Tuning a nanobody against a DUF4440 protein

The target is a DUF4440 domain-containing protein from a Candidatus Melainabacteria bacterium, possibly just one domain of it.

Target sequence: MDTTTVQYEIQVLEDKLVEAELRPDPNFFQTYLDDNAIMVNEGNAAMMKDKVVAAHQPGAGPKFTRVEMFDMQIIDHGTAAVVVCNGEYEMPGKTHKLKFTRTWVKKPEGWRIVSGTVA

The binder is a nanobody, with this starting sequence: QVQLQESGGGLVQAGGSLRLSCAASGRTDELYVVGWFRQAPGKEREFVAAVHLRDGNTYNADSVKGRFTISRDNAKNTVSLQMNSLKPEDTAVYYCAAGDRGSLLEEKYDYWGQGTQVTVSS

In silico complex, binder last:
């Protein structure tokens, strides 16, 4: 069915996020994470923006050979959007199957991620 | 592999309508997205519309939203773009493109048609 303008805009940004996870590209996260964004992974301590950006510097973390997101749902709340999707991150000898939520908020400078979880 | 063939382009007066079709052949069971891009002379190619083949969700660039409708016919392996209320700025070569992932990013479409000219006169 027809998607809303918000759903289209967020789908494009989510597609860019996938590429930024793969390369990796810290500049995407520097731009699109809100300064107060909080990310939570598997019950670990929450990560703030500076840690997330650092983790995406080349060489800082595992090198993925494939990153995919699928079954994506984007719920349009006007100046906010909630994303739920499945993800698959592949590296030599291992594939991680994960479930994500992300919340985007529209700010004067554009859409920004304010929170996310991974399980 | 996948081959894409566009049809339906032509000359039309402003305010008129055209329907573009994209026929896909080959290993089409691998496709996830089919979309339309357009390129006006001297401009970069731009996204127009796309459909995700598994869930039927459709996407439109803001410049064509409400005027263009993308649809699919699985029985004929075709995707169509109904273009209504055409304006001179819609004049471009329109390309059908397809990919095996759901990404709408231009670089993620692996298969492209030859293009069909749409000219909208005032």
């Amino acid at each position: 069915m027809d998607t809303t303008t918000v759903q289209y805009e967020i789908q494009v940004l989510e597609d860019k996020l996938v590429e930024a996870e793969l390369r990796p590209d810290p500049n995407f996260f520097q731009t699109y994470l809100d300064d107060n964004a909080i990310m939570v992974n598997e019950g670990n301590a929450a990560m703030m923006k500076d840690k997330v950006v650092a983790a995406h510097q080349p060489g800082a973390g595992p090198k993925f050979t494939r990153v995919e997101m699928f079954d994506m749902q984007i719920i349009d709340h006007g100046t906010a959007a909630v994303v739920v999707c499945n993800g698959e991150y592949e590296m030599p000898g291992k594939t991680h199957k994960l479930k994500f939520t992300r919340t985007w908020v529209k700010k004067p400078e554009g859409w920004r991620i304010v929170s996310g979880t991974v399980a | 592999q996948v081959q894409l063939q566009e049809s339906g382009g032509g000359l039309v007066q402003a305010g008129g309508s055209l329907r573009l079709s994209c026929a896909a052949s080959g290993r089409t069971d691998e496709l996830y997205v089919v979309g339309w891009f357009r390129q006006a002379p001297g401009k970069e190619r731009e996204f127009v519309a796309a459909v995700h083949l598994r869930d039927g969700n459709t996407y439109n660039a803001d410049s064509v939203k409400g005027r263009f409708t993308i649809s699919r016919d699985n029985a004929k392996n075709t995707v169509s773009l109904q273009m209504n209320s055409l304006k001179p700025e819609d004049t471009a070569v329109y390309y059908c493109a397809a990919g095996d992932r759901g990404s709408l990013l231009e670089e993620k479409y692996d298969y492209w048609g030859q293009g069909t000219q749409v000219t909208v006169s005032s």

The site spans the target's N-terminus, the helix from T5 to L22, and a strand and loop from R66 to I74. Residues are numbered sequentially along each chain, without an antibody numbering scheme. All structures and binding effects here are computed, and none is measured.

The first mutant is H52F+K108G. In the binder, H52 in CDR2 grazes target Q11, and K108 in CDR3 forms a salt bridge with target E19. Is predicted binding lost? Yes, it declines sharply, and no reliable pose emerges. Glycine leaves no side chain to meet E19, a plausible cost, though either substitution could be responsible.

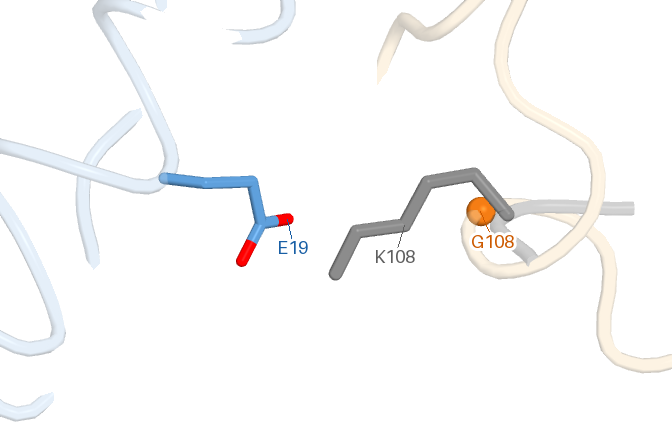
K108G beside target E19, with the old side chain gray, the new one orange and target residues blue. Dashes in these pictures mark polar contacts in a single prediction; the text goes by what most predictions agree on, which may be fewer bonds.

L104I+K108D alters that lysine along with CDR3's L104, which rests against target Y8 and Q11 and hydrogen-bonds through its backbone to D15. If built, would it be expected to beat the starting design? Probably not; it falls far short, with no dependable placement. Aspartate may repel E19, and isoleucine may fit the helix poorly.

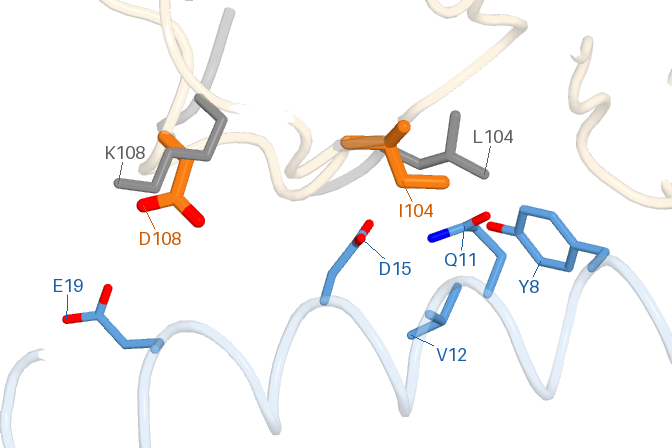
L104I+K108D with target Y8, Q11, V12, D15 and E19.

In Y32K+G102N, the binder's Y32 in CDR1 has no steady contact, while G102 in CDR3 only brushes target D15. Does the pair strengthen the predicted hold? Yes, and both substitutions carry forward. K32 forms a salt bridge with target E68, and N102 lightly touches D15 and E68 through F70. Elsewhere, binder R54 settles against target F70 as some contacts with the N-terminus go. Reaching the acidic strand probably helps, though the credit cannot be divided.

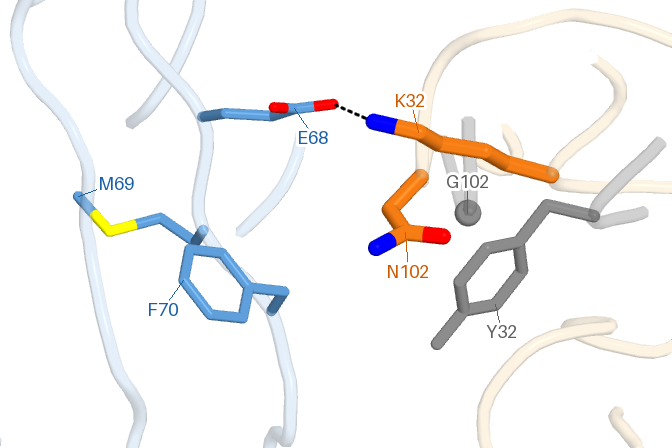
Y32K+G102N with target E68, M69 and F70.

K108L removes the binder charge that pairs with target E19. In which direction does it push predicted binding? Upward, so it joins the best design so far. Leucine still lies against E19, and binder R54 trades a salt bridge with target D71 for bridges with E68 and E88. Position 108 evidently needs no charge here; side-chain contact may suffice, and the gain may come partly from the rearrangement.

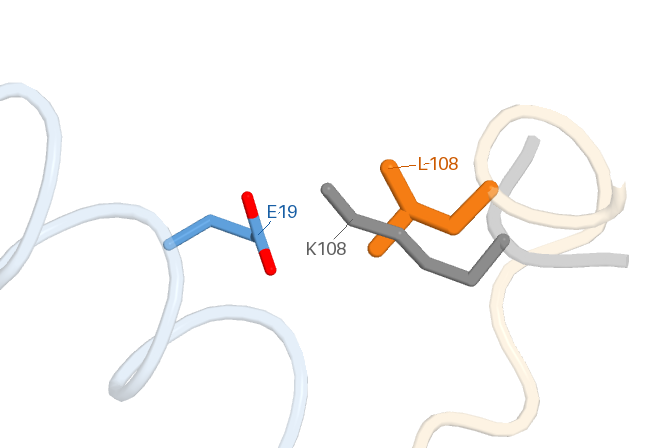
K108L beside target E19.

By now, binder N102 hydrogen-bonds to the backbone of target M69, while L105 sits against target D15 and K16. Assume N102S+L105V is introduced. Is binding predicted to drop? Yes, steeply, with no trustworthy pose. Both side chains get shorter and may no longer reach their partners.

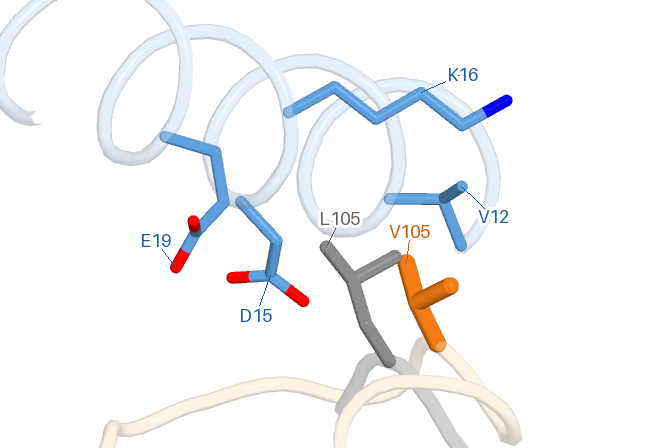
L105V with target V12, D15, K16 and E19.

K32N+H52N replaces the binder lysine that bridges to target E68, near the like-charged R66, and the histidine that skims target Q11. Does modelled binding suffer? Yes, badly, and the binder finds no convincing position. Losing the salt bridge is a likely cause, although N52 may contribute.

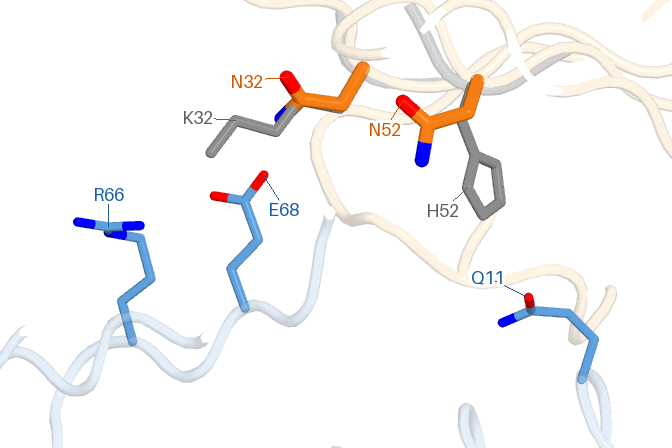
K32N+H52N laid onto the earlier pose, with target Q11, R66 and E68.

K32Y+N102S restores the binder's original tyrosine in place of the E68 salt bridge and shortens the asparagine bonded to target M69. Would it be expected to outdo the best design so far? Probably not; it falls short. Y32 leans on target R66 and E68, and S102 hydrogen-bonds to E68, but binder R54 loses its own bridge to E68. Neutral contacts seem a poorer match for this glutamate than charged ones.

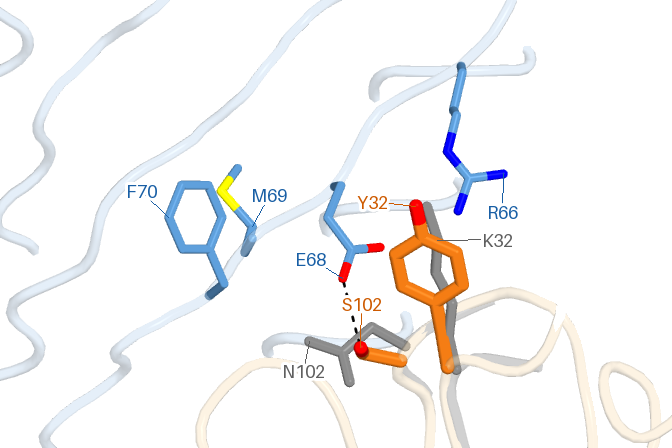
K32Y+N102S with target R66, E68, M69 and F70.

D29S changes a CDR1 residue with no lasting target contact. Does it tighten the predicted grip? No, binding stays roughly where it was, and the substitution is not kept. Serine makes no steady contact either, which probably explains the indifference.

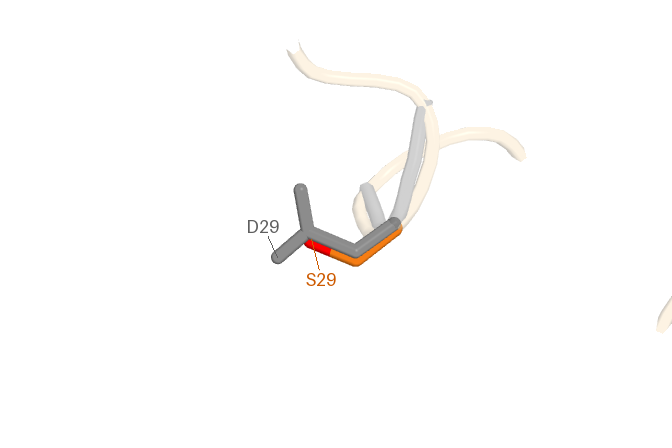
D29S, with no target residue close enough to draw.

R54L+R101G removes two binder arginines. R54 in CDR2 lies against target F70 and bridges to E68 and E88, while R101 in CDR3, originally paired with target E68, now bridges to E19. Which way does predicted binding move? Far downward, leaving no credible pose. Stripping positive charge from both sides of this acidic site is the likely problem.

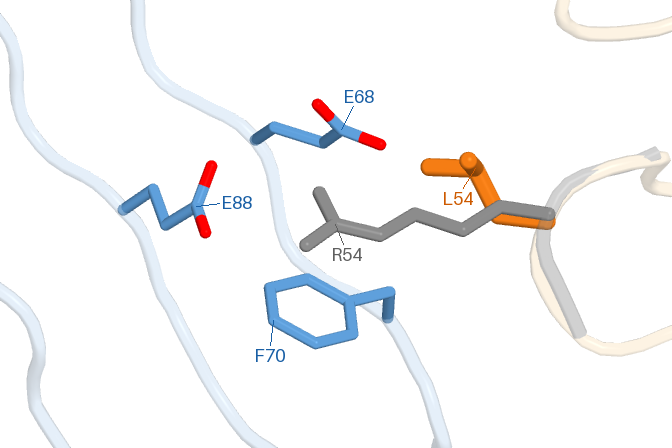
R54L laid onto the earlier pose, with target E68, F70 and E88.

Suppose L104R is introduced, replacing the binder leucine nestled against target Y8 and Q11. Is binding predicted to fall? Yes, a long way, and the complex cannot be modelled with confidence. Despite the nearby target D15, this spot appears to suit a compact nonpolar side chain better than a long charged one.

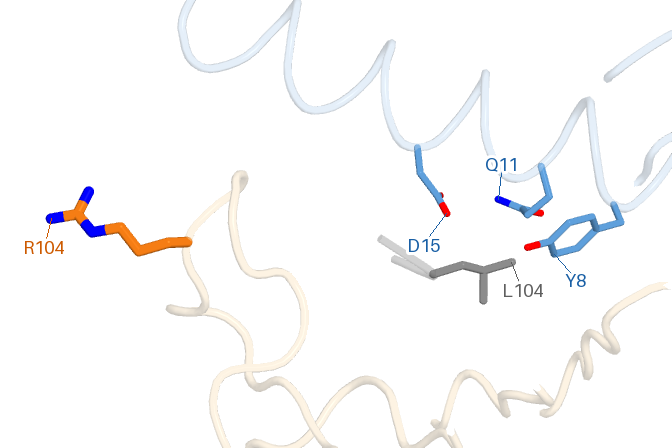
L104R laid onto the earlier pose, with target Y8, Q11 and D15.

R54K+N57H keeps a positive charge where the binder meets target E68, F70 and E88, and replaces the CDR2 asparagine that hydrogen-bonds to target M72's backbone. Is binding lost in the prediction? Yes, it declines heavily. Neither new residue holds a steady contact, and binder D55 loses its hydrogen bond to target D71. Lysine may lack the flat, multi-donor tip that arginine offers, but H57 could also be at fault.

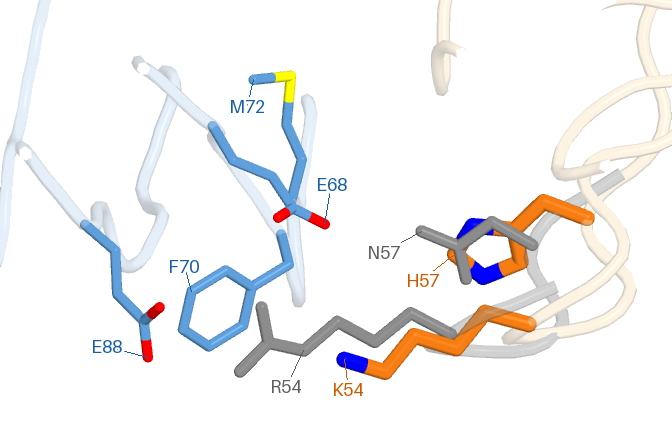
R54K+N57H with target E68, F70, M72 and E88.

R54L+L105F removes the same arginine and enlarges the binder leucine lying on target D15 and K16. If made, would it be predicted to beat the best design so far? Probably not; it trails far behind and has no reliable pose. Leucine cannot form R54's salt bridges, and phenylalanine may crowd the helix.

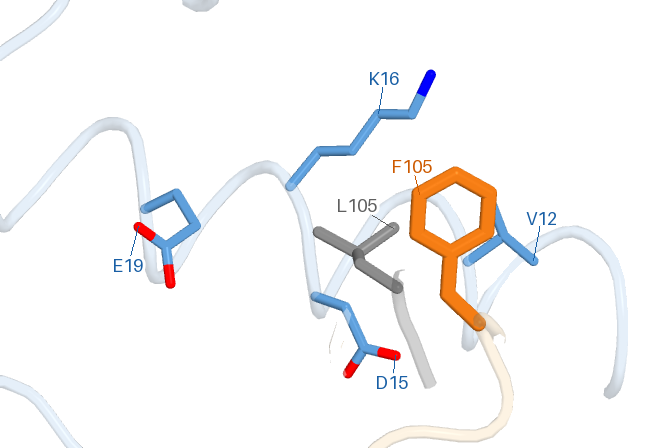
L105F with target V12, D15, K16 and E19.

R54S changes only that binder arginine, with its links to target E68, F70 and E88. Does it strengthen modelled binding? No, binding gets much weaker. Serine keeps no steady contact, binder D55 lets go of target D71, and binder T58 regains hydrogen bonds to the target's N-terminus. R54 apparently anchors CDR2 on the strand side of the site.

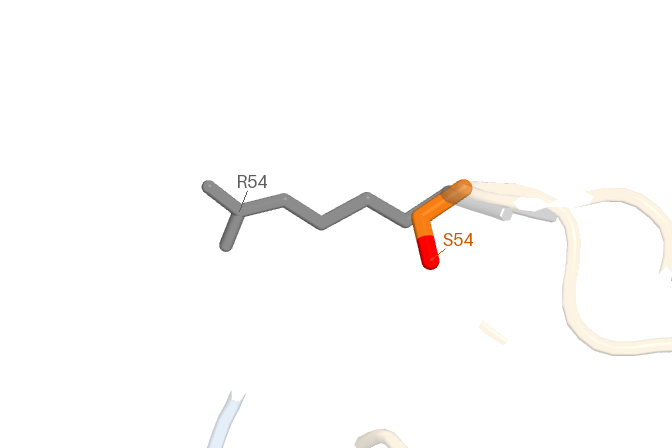
R54S, with the old binder laid onto the new pose and no target residue close enough to draw.

D55K+L105I alters binder D55, which hydrogen-bonds to target D71's backbone despite their like charges, and the leucine against target D15 and K16. Where does this push predicted binding? Sharply downward, with no dependable pose. Reversing the charge looks attractive beside D71, but it may break that hydrogen bond, and isoleucine could be costly too.

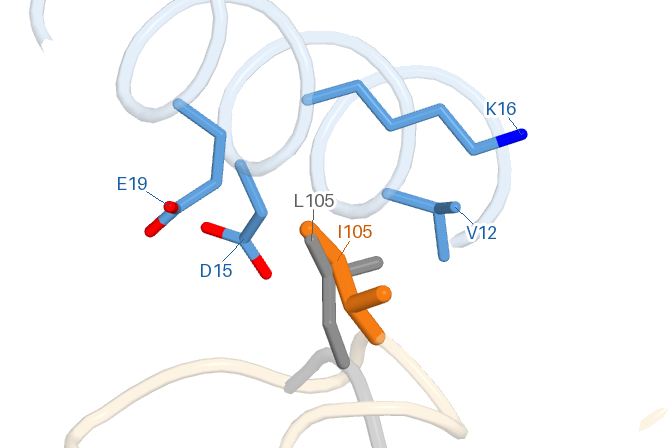
L105I, from the double mutant, with target V12, D15, K16 and E19.

Assume L105I is introduced alone, at the same contact with target D15 and K16. Is a drop predicted? Yes, a large one. Isoleucine keeps D15 but loses K16, and binder S103 also slips off D15. Branching next to the backbone probably spoils the fit, which could also help explain the earlier valine result.

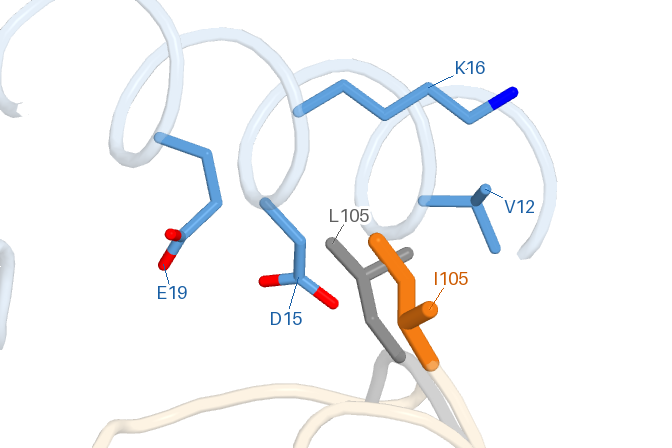
L105I alone with target V12, D15, K16 and E19.

Y59E replaces a CDR2 tyrosine that rests on target T3 and Q11 and hydrogen-bonds to Q11. Is predicted binding lost? Yes, it declines greatly, and no convincing complex forms. Glutamate gives up the ring's broad surface and brings negative charge to an already acidic target, both plausible penalties.

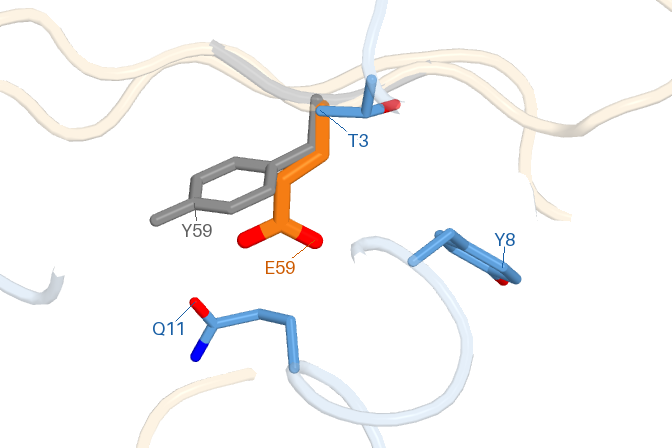
Y59E laid onto the earlier pose, with target T3, Y8 and Q11.

E30I+H52F changes a CDR1 glutamate with no steady contact and the binder histidine that grazes target Q11. If built, would it be expected to beat the best design so far? Most likely, yes, and both substitutions are kept. F52 sits firmly against Q11, while I30 makes no steady contact. Binder Y59 gains contact with target Y8, and R54 switches from target E68 and E88 back to D71. The larger ring may fill the space better, though removing E30's charge could also help. H52F's earlier poor showing may therefore reflect its partner K108G or the different background.

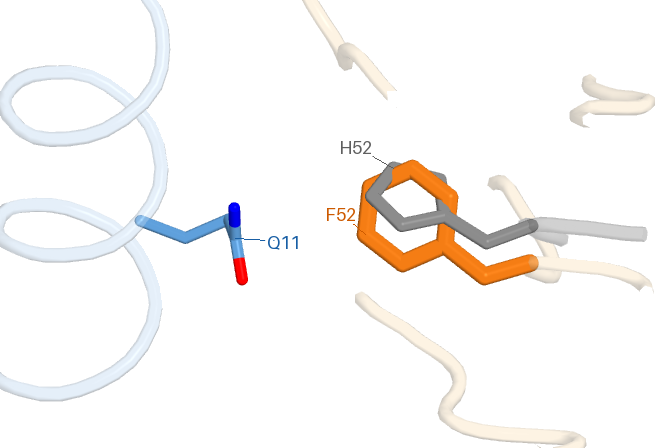
H52F beside target Q11.

That mutant is the best overall, carrying E30I+Y32K+H52F+G102N+K108L. It is predicted to bind far better than the start, with a confidently modelled interface.

Final sequence: QVQLQESGGGLVQAGGSLRLSCAASGRTDILKVVGWFRQAPGKEREFVAAVFLRDGNTYNADSVKGRFTISRDNAKNTVSLQMNSLKPEDTAVYYCAAGDRNSLLEELYDYWGQGTQVTVSS

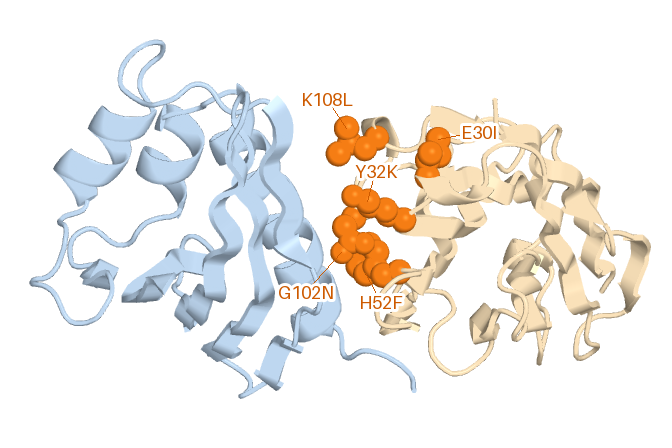
The final complex, with the target pale blue, the binder pale orange and side chains that differ from the start as orange spheres.

The predictions favor a binder that covers the target's helix with well-fitted nonpolar and aromatic side chains. That means L104 and Y59 against target Y8 and Q11, L105 against D15 and K16, and L108 against E19. F52 beside target Q11 also fits, though it is never tested alone.

Around the acidic residues, the predictions favor well-placed positive charges: binder R54 at target F70 and its neighboring carboxylates, K32 at E68, and R101 at E19. Binder D55, N57 and N102 add hydrogen bonds to the target backbone at D71, M72 and M69. Apart from R54, the support for these comes from double mutants.

The clearest things to avoid in the binder are serine at 54, glutamate at 59, arginine at 104 and isoleucine at 105. Every mutant that replaces R54, L104 or L105 is predicted to bind far worse, even when the substitution looks conservative.